The target is the Lcl C-terminal domain-containing protein from Wenzhouxiangella.

Target sequence: MMPKEYGVMLTSLLLALAMTPDAALAQCAAGNLNPAVPASAPLTEFDEQGDGSLLHRRTRLIWQRCALGQTWDGAACTGAPSLMDWTTALLAAASTGQGGDPIWRLPNRNELASIVEQRCFSPALDADAFPAAPAVAYWTSTPVSDGGEQVWIVEFGDGATFAAPTDALQAVRLVRDLP

Starting minibinder sequence: MIKDGILVEINRLPPLGEYLVVNIRLDKDRDEESLKEDVEEVLKEYGYNNIKEVSYIKFSKKRRKFFFELI

Here is the predicted structure of the unmutated complex.
């Protein structure tokens, strides 16, 4: 006669919960941290891919750690970002698939907003996830639907989303789908 | 949205589901207390009546940010 309750299954669930980083805090550049605000996109949400990109687990998106124009040196982003108008940004992203490389793209508005770290500012990014990130505005692929030739940007100085005209010069952070 | 030269972005992002993030662009400098009253009035018009300010950041004369907790 075998008892129905051996309790083995409950211990497996409790162990998994004990492994979650419930005390995770964002790492902010230059101490630019708002301690009253919970972390919203800390490094612990990302998996390093070993090639200068990050998998964002919550969104299932892969991000370049460096802004376009910077260079990943194996540990950090070096150099200045390339600032370009919207059409040039779209073309630059489209050209990344040549020569067998993965096809990178501009993020849409919601995708780019998803990596804003609300606990940080100047830049509003986890500084360990996105080292040396320029605290400037970045293009999205999402037009403003007012017919005024504007596109949504995310300003990583404060994490805000606003409209910019398509001929403005903005930074670019590329994203791709998880294969 | 705009009130008296205030452009306000209101976000309720999934990881911050119990918080409102209010990003503000002003056409002129304003003091925090006066600005907070106007922001709370706008939030009330959008149905957010039970809120508590958690944080405020002045980035410049024209760039401000509030965090509110939904209570």
């Amino acid at each position: 006669m075998m008892p129905k309750e051996y309790g083995v299954m409950l211990t497996s669930l409790l162990l998994a919960l004990a492994m979650t980083p419930d005390a995770a805090l964002a790492q902010c550049a230059a101490g630019n941290l708002n301690p009253a605000v919970p972390a919203s996109a800390p490094l612990t949400e990302f998996d390093e891919q070993g090639d200068g990109s990050l998998l964002h687990r919550r969104t299932r998106l892969i991000w370049q750690r460096c802004a376009l124009g910077q260079t990943w040196d194996g540990a950090a982003c070096t150099g200045a970002p390339s600032l370009m108008d919207w059409t040039t940004a779209l073309l630059a992203a489209a050209s990344t698939g040549q020569g067998g490389d993965p096809i990178w793209r501009l993020p849409n508005r919601n995708e780019l907003a998803s990596i804003v770290e609300q606990r940080c500012f100047s830049p509003a990014l986890d500084a360990d996830a996105f080292p040396a990130a320029p605290a400037v505005a970045y293009w999205t692929s999402t037009p403003v639907s007012d017919g005024g030739e504007q596109v949504w940007i995310v300003e990583f100085g404060d994490g805000a989303t606003f409209a910019a005209p398509t001929d403005a010069l903005q930074a670019v952070r590329l994203v791709r789908d998880l294969p | 949205m705009i009130k008296d030269g205030i452009l306000v972005e209101i976000n309720r992002l999934p990881p911050l589901g119990e918080y409102l993030v209010v990003n503000i662009r002003l056409d002129k400098d304003r003091d925090e207390e006066s600005l907070k009253e106007d922001v709370e009035e706008v939030l009330k018009e959008y149905g957010y009546n039970n809120i508590k300010e958690v944080s405020y950041i002045k980035f410049s004369k024209k760039r401000r940010k509030f965090f509110f907790e939904l209570i």

Every structure and binding effect described here is a computed prediction, and nothing has been measured.

Problem: True or false: relative to the starting design, changing binder residues Val21 to His and Asn23 to Trp is predicted to favor binding.

Solution: False; it is predicted to disfavor binding strongly. On the binder's third strand, Val21 rests against target Gln118 and Asn23 against target Ala160. Both replacements bring bulky rings that may not fit, but the variant has no reliable pose to confirm this. The starting design remains the incumbent, the best so far.

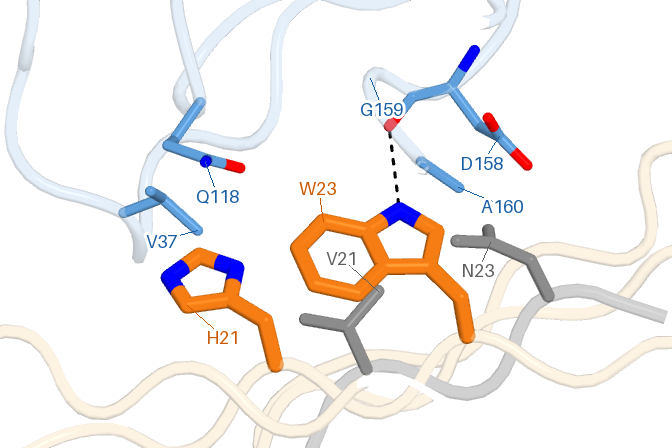
Val21 to His and Asn23 to Trp near target Gln118 and Ala160, with old side chains gray, new ones orange and target residues blue. The close-ups each come from a single predicted structure, whose polar contacts are dashed; some don't hold up in repeat predictions, and the text doesn't count them.

Problem: Can a variant with Glu9 to Asn and Arg25 to Tyr out-bind the incumbent in the model?

Solution: No, it is predicted to fall far short, and is discarded. Glu9, on the second strand, hydrogen-bonds to the side chain and backbone of target Thr161. Arg25, on the third, forms a salt bridge with target Asp158 and leans on target Phe162. The substitutions remove both charges, but with the pose uncertain, neither can be singled out.

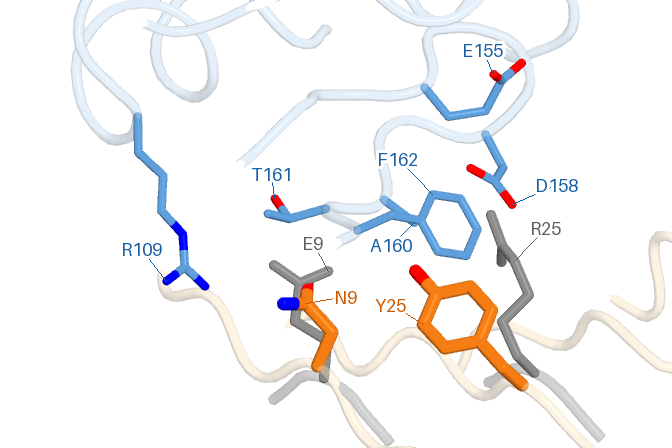
Glu9 to Asn and Arg25 to Tyr near target Asp158, Thr161 and Phe162.

Problem: Does changing Phe59 to Tyr and Lys65 to Tyr cost predicted affinity?

Solution: Yes, much predicted affinity is lost, so the incumbent stays. Phe59, on the fourth strand, lies against target Phe121 and Asp158. Lys65, on the fifth, hydrogen-bonds to target Gln118 and the backbone of Asp158. A rigid tyrosine may be unable to copy lysine's flexible reach, or the added hydroxyl at 59 may be unwelcome. No dependable pose emerges to decide.

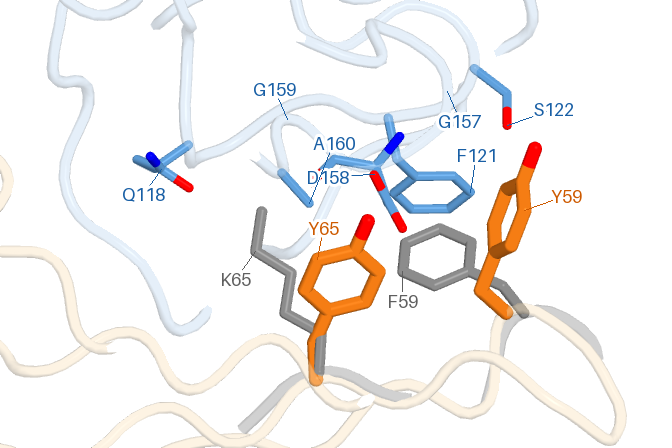
Phe59 to Tyr and Lys65 to Tyr, overlaid on the earlier pose, near target Gln118, Phe121 and Asp158.

Problem: Is predicted binding better after Leu7 to Tyr and Lys65 to Arg, or not?

Solution: Not. It is predicted to be far worse, and both substitutions are dropped. Leu7, on the second strand, makes a hydrophobic contact with target Phe162, where tyrosine could be too large. Arginine keeps the charge at 65, but its broad tip may not reproduce lysine's hydrogen bonds. These are inferences, since the variant cannot be placed with confidence.

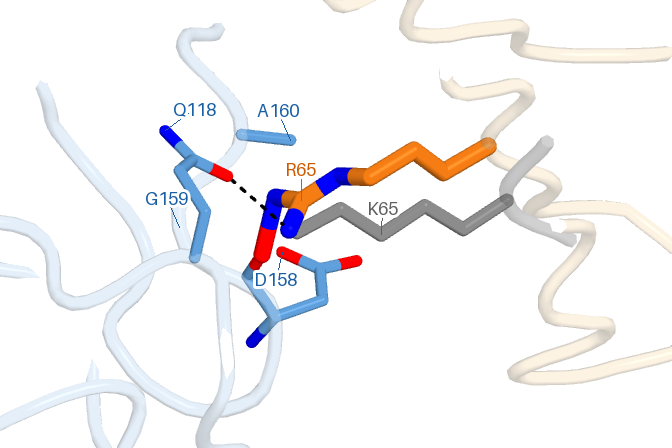
Lys65 to Arg near target Gln118 and Asp158.

Problem: True or false: relative to the incumbent, Glu9 to Met with Leu16 to Arg is expected to favor binding.

Solution: False; predicted binding is essentially unaffected, and the incumbent stands. Met9 gives up the hydrogen bonds to target Thr161 and only grazes it. In a binder loop, Leu16 lies against target Pro38 and Ser40, whereas Arg16 finds no lasting partner. The pose shifts, taking binder Leu7 off target Phe162 and bringing binder Leu13 onto Pro38, which may offset the losses.

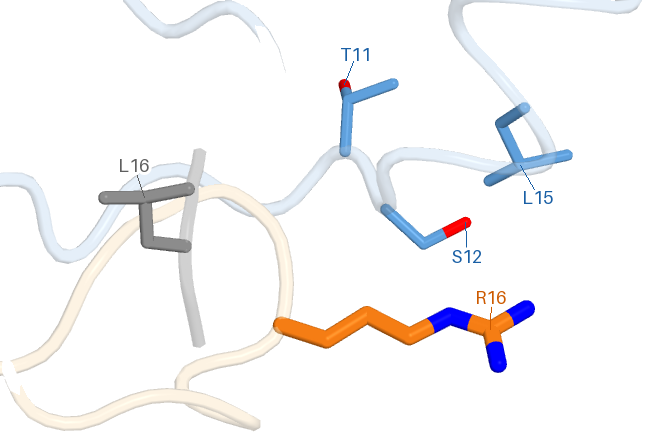
Leu16 to Arg, with the old binder overlaid on the new pose, near target Thr11, Ser12 and Leu15.

Problem: Is a variant with Val54 to Leu and Ser55 to Val predicted to out-bind the incumbent?

Solution: No, it falls far short in the prediction and is set aside. On the fourth strand, Val54 brushes target Ala36 and Ser55 hydrogen-bonds to target Asn34. Valine has no hydroxyl to make that bond. This is a plausible cause, though the pose is unresolved and the larger Leu54 could contribute.

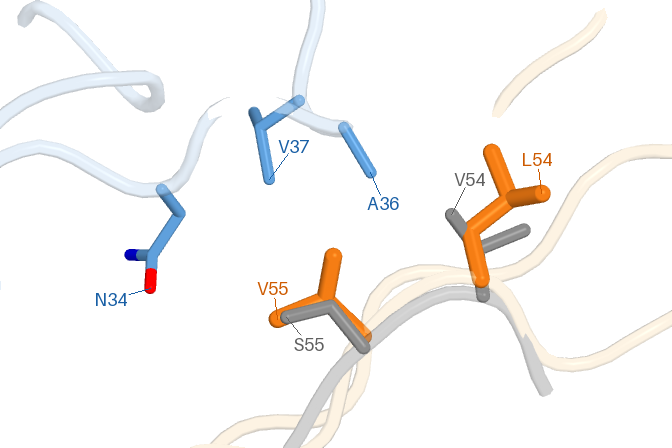
Val54 to Leu and Ser55 to Val near target Asn34, Ala36 and Val37.

Problem: Does the variant with Leu7 to Met and Ile57 to Gln lose modelled affinity?

Solution: No, it gains modelled affinity and becomes the incumbent. Met7 keeps the contact with target Phe162. On the fourth strand, Ile57 touches target Asn34 and Phe121, while Gln57 retains only Asn34. Flexible methionine may settle well against an aromatic ring, and glutamine may suit a polar neighbor, but the contacts alone do not explain the gain.

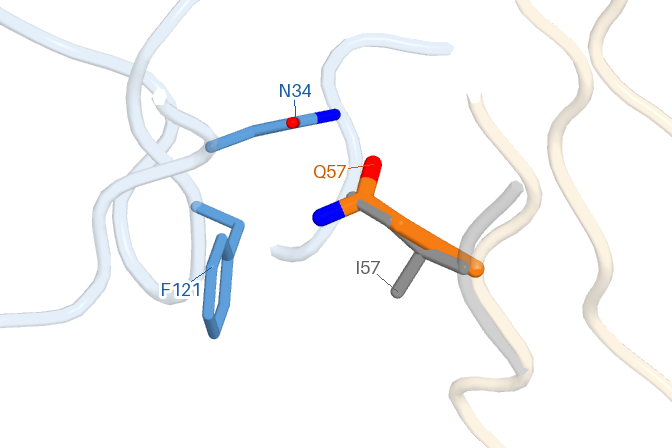
Ile57 to Gln near target Asn34 and Phe121.

Problem: Is computed binding better after Met7 to Leu and Arg25 to Val, or not?

Solution: Not. It is computed to be worse, so Met7 and Arg25 stay. Leu7 loses steady contact with target Phe162. Val25 still touches that ring, as binder Arg63 now does, but cannot form the salt bridge with target Asp158. Either loss could matter.

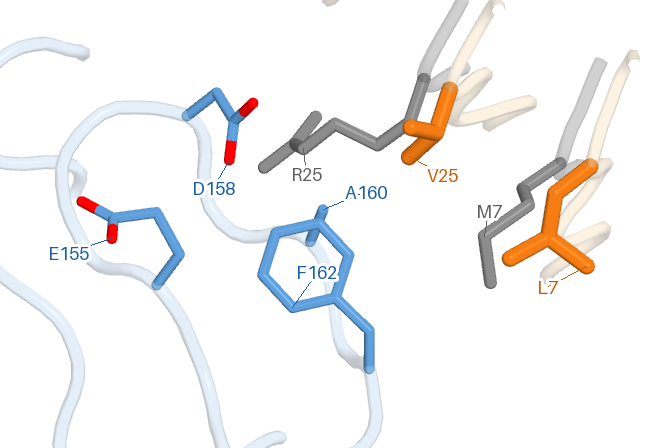
Met7 to Leu and Arg25 to Val near target Asp158 and Phe162.

Problem: True or false: compared with the incumbent, Val21 to Gln with Ser55 to Val is predicted to favor binding.

Solution: False; it is expected to disfavor binding heavily, and is not kept. Glutamine is longer and more polar than the valine beside target Gln118, and Val55 again removes the hydroxyl that bonds to target Asn34. Both Val55 variants lack a trustworthy pose, which suggests the serine matters, although it never changes alone.

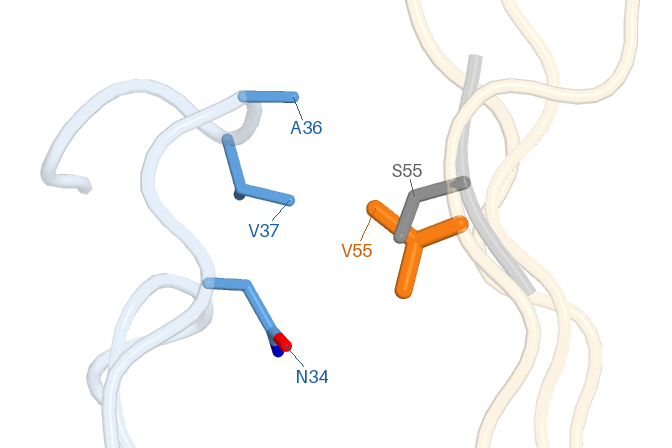
Ser55 to Val near target Asn34, Ala36 and Val37.

Problem: Can a variant with Glu9 to Asp and Val21 to Ala out-bind the incumbent in the model?

Solution: Yes, it is predicted to, and both substitutions carry forward. Asp9 loses the hydrogen bond to the side chain of target Thr161 but keeps the one to its backbone, and now nestles against Ala160, Thr161 and Phe162. Ala21 only skims target Gln118. Shorter side chains may let the binder sit more snugly on this target strand, though the credit cannot be divided.

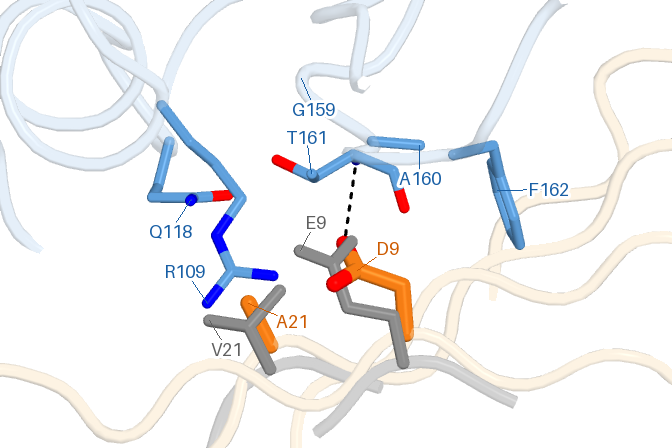
Glu9 to Asp and Val21 to Ala near target Gln118, Ala160, Thr161 and Phe162.

Problem: Does changing Met7 to Leu and Leu13 to Ile reduce predicted affinity?

Solution: No, predicted affinity is roughly preserved, and the incumbent holds. Leu7 maintains the contact with target Phe162 this time, and Ile13, on the second strand, meets target Gln118 as leucine does. Binder Arg63 gains a salt bridge with target Glu155. Similar hydrophobic side chains seem able to stand in for one another here.

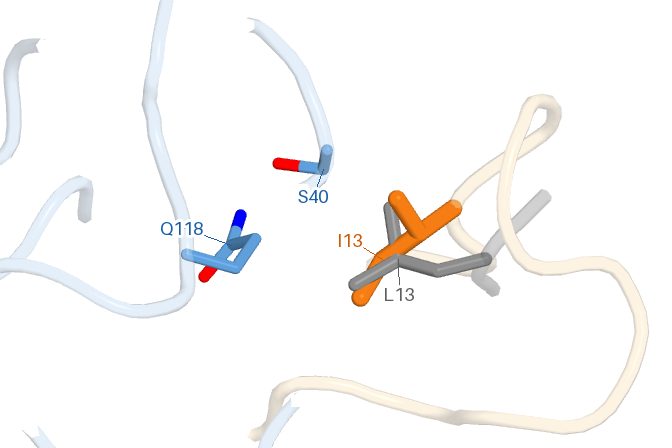
Leu13 to Ile near target Ser40 and Gln118.

Problem: Is modelled binding better after Arg25 to Pro and Phe59 to Asp, or not?

Solution: Not. The model makes it far worse, and the pair is rejected. Proline cannot bridge to target Asp158 and tends to disrupt strands. Asp59 replaces the ring lying on target Phe121 with a negative charge that could repel Asp158. Either might explain why no convincing pose appears.

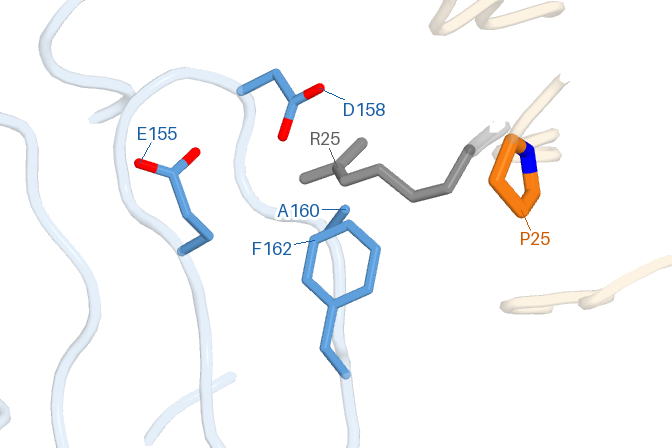
Arg25 to Pro near target Glu155, Asp158 and Phe162.

Problem: True or false: relative to the incumbent, Asp31 to Ser with Lys44 to Ser is expected to favor binding.

Solution: False; predicted binding is about the same, and neither is adopted. Position 31 lies in a binder loop and position 44 in its helix. Neither engages the target steadily before or after, which probably explains the tie.

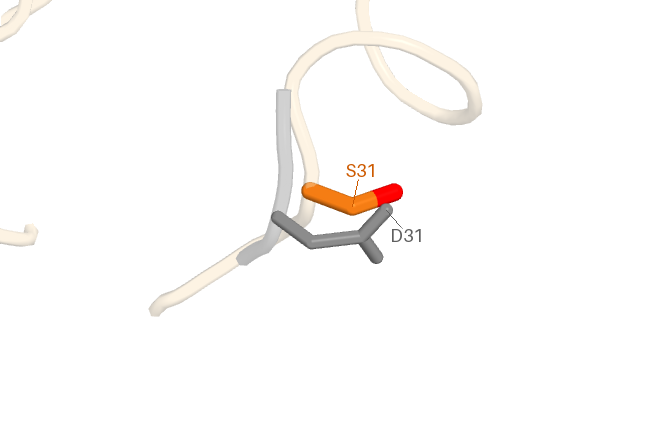
Asp31 to Ser, with no target residue close enough to draw.

Problem: Is a variant with Leu13 to Gln and Arg25 to Glu predicted to out-bind the incumbent?

Solution: No, the prediction is a tie, leaving the incumbent in place. Glu25 still touches target Phe162 but loses the salt bridge to Asp158. Gln13 trades leucine's simple contact with target Gln118 for hydrogen bonds to it and to the backbone of target Ala113 and Val116. Binder Pro15 and Leu16 also reach target Ser40, and Leu16 meets Gln118. These gains may compensate, so the bridge appears replaceable.

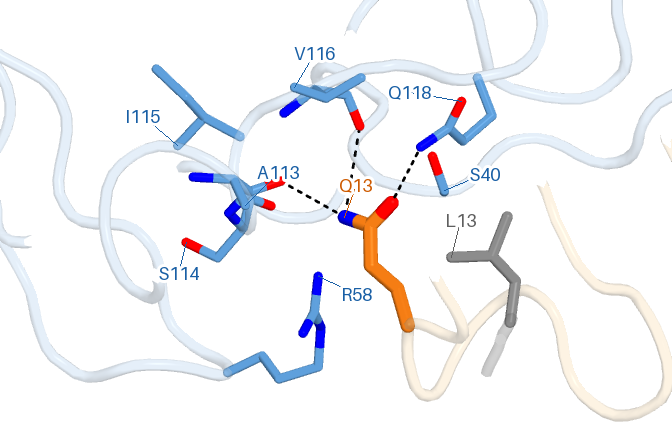
Leu13 to Gln near target Ala113, Val116 and Gln118.

Problem: Does the variant with Met7 to Tyr and Arg25 to Thr lose computed affinity?

Solution: Yes, computed affinity drops sharply, and the variant is abandoned. Tyr7 still meets target Phe162, but Thr25 holds neither that ring nor Asp158. The pose shifts, and binder Asp9 also loses Phe162. A bulky ring at 7, a short side chain at 25, or both may unsettle this patch.

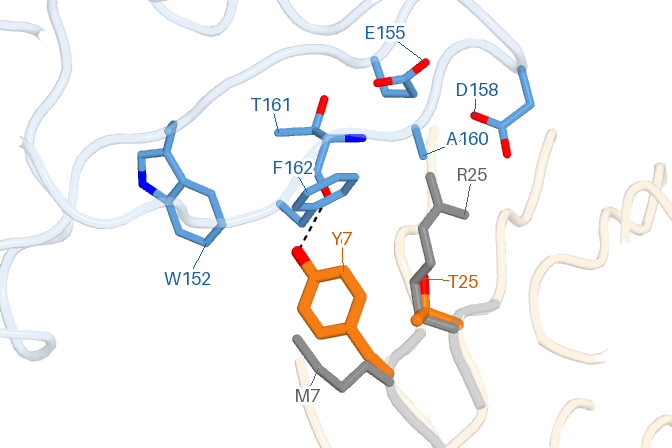
Met7 to Tyr and Arg25 to Thr near target Asp158 and Phe162.

Problem: Is predicted binding better after Val8 to Phe and Asn23 to Met, or not?

Solution: Not. It is predicted to be worse, so the incumbent remains. Phe8, on the second strand, only grazes target Phe162, as valine does. Met23 keeps target Ala160 and adds Asp158. Binder Leu16 gains target Pro38 and Ser40, and binder Arg25 bridges to target Glu155. The added contacts leave the decline unexplained, though greasy methionine may be a poor neighbor for an acid.

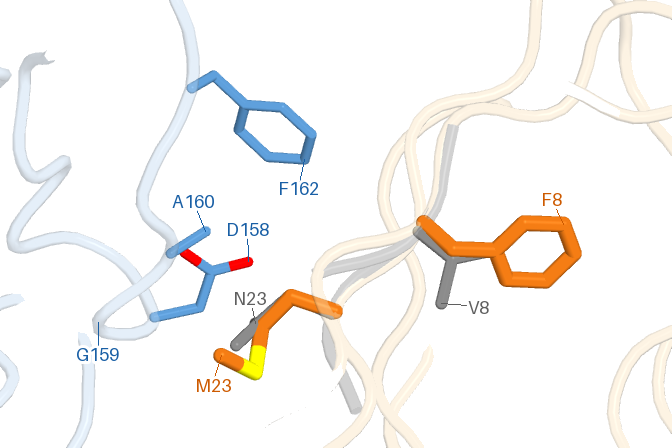
Val8 to Phe and Asn23 to Met near target Asp158, Ala160 and Phe162.

Problem: True or false: relative to the incumbent, Met7 to Leu with Asp9 to Glu is predicted to favor binding.

Solution: False; it is predicted to disfavor binding, and neither reversal is kept. Glu9 regains the hydrogen bond to the side chain of target Thr161, but both it and Leu7 lose hold of Phe162. Since Leu7 is tolerated in an earlier round with Asp9 present, the shorter acid may be what helps keep this patch together.

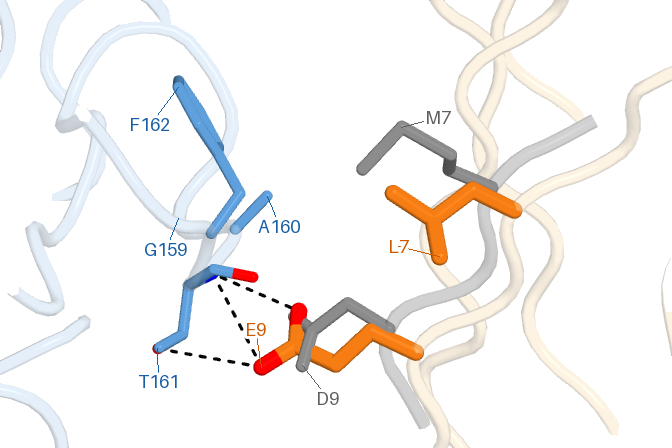
Met7 to Leu and Asp9 to Glu near target Ala160, Thr161 and Phe162.

The best design overall carries Leu7 to Met, Glu9 to Asp, Val21 to Ala and Ile57 to Gln. It has a confidently modelled interface and is predicted to bind better than the start.

Final sequence: MIKDGIMVDINRLPPLGEYLAVNIRLDKDRDEESLKEDVEEVLKEYGYNNIKEVSYQKFSKKRRKFFFELI

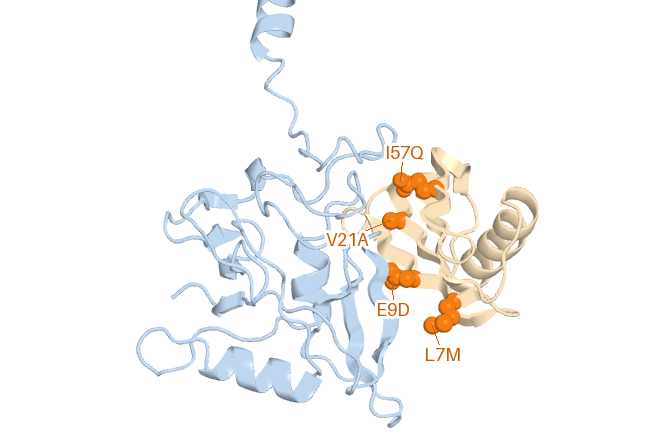
The final complex, with the target pale blue, the binder pale orange and side chains that differ from the start as orange spheres.

The predictions favor a binder that covers the target strand from Ala160 to Phe162 with modestly sized side chains: a flexible hydrophobic residue at binder position 7, a short acid at 9 bonding to the Thr161 backbone, and asparagine at 23. Target Asp158 is met by binder Arg25, Arg63 and Lys65, although the Arg25 bridge can be lost when other contacts are gained. Near target Gln118, the favored design has Lys65 donating a hydrogen bond and a small residue at 21, while position 13 accepts leucine, isoleucine or glutamine in the combinations tried. Binder Ser55 and Gln57 offer polar side chains to target Asn34, and the rings of binder Phe59, Phe67 and Tyr19 cover target Phe121, Val37 and Pro38.

The predictions disfavor variants with tyrosine at 7, larger residues at 21 or 23, valine, threonine, proline or tyrosine at 25, or replacements for Ser55, Phe59 or Lys65. Because substitutions always come in pairs, each warning belongs to the combinations tried and is only suggestive for a single position.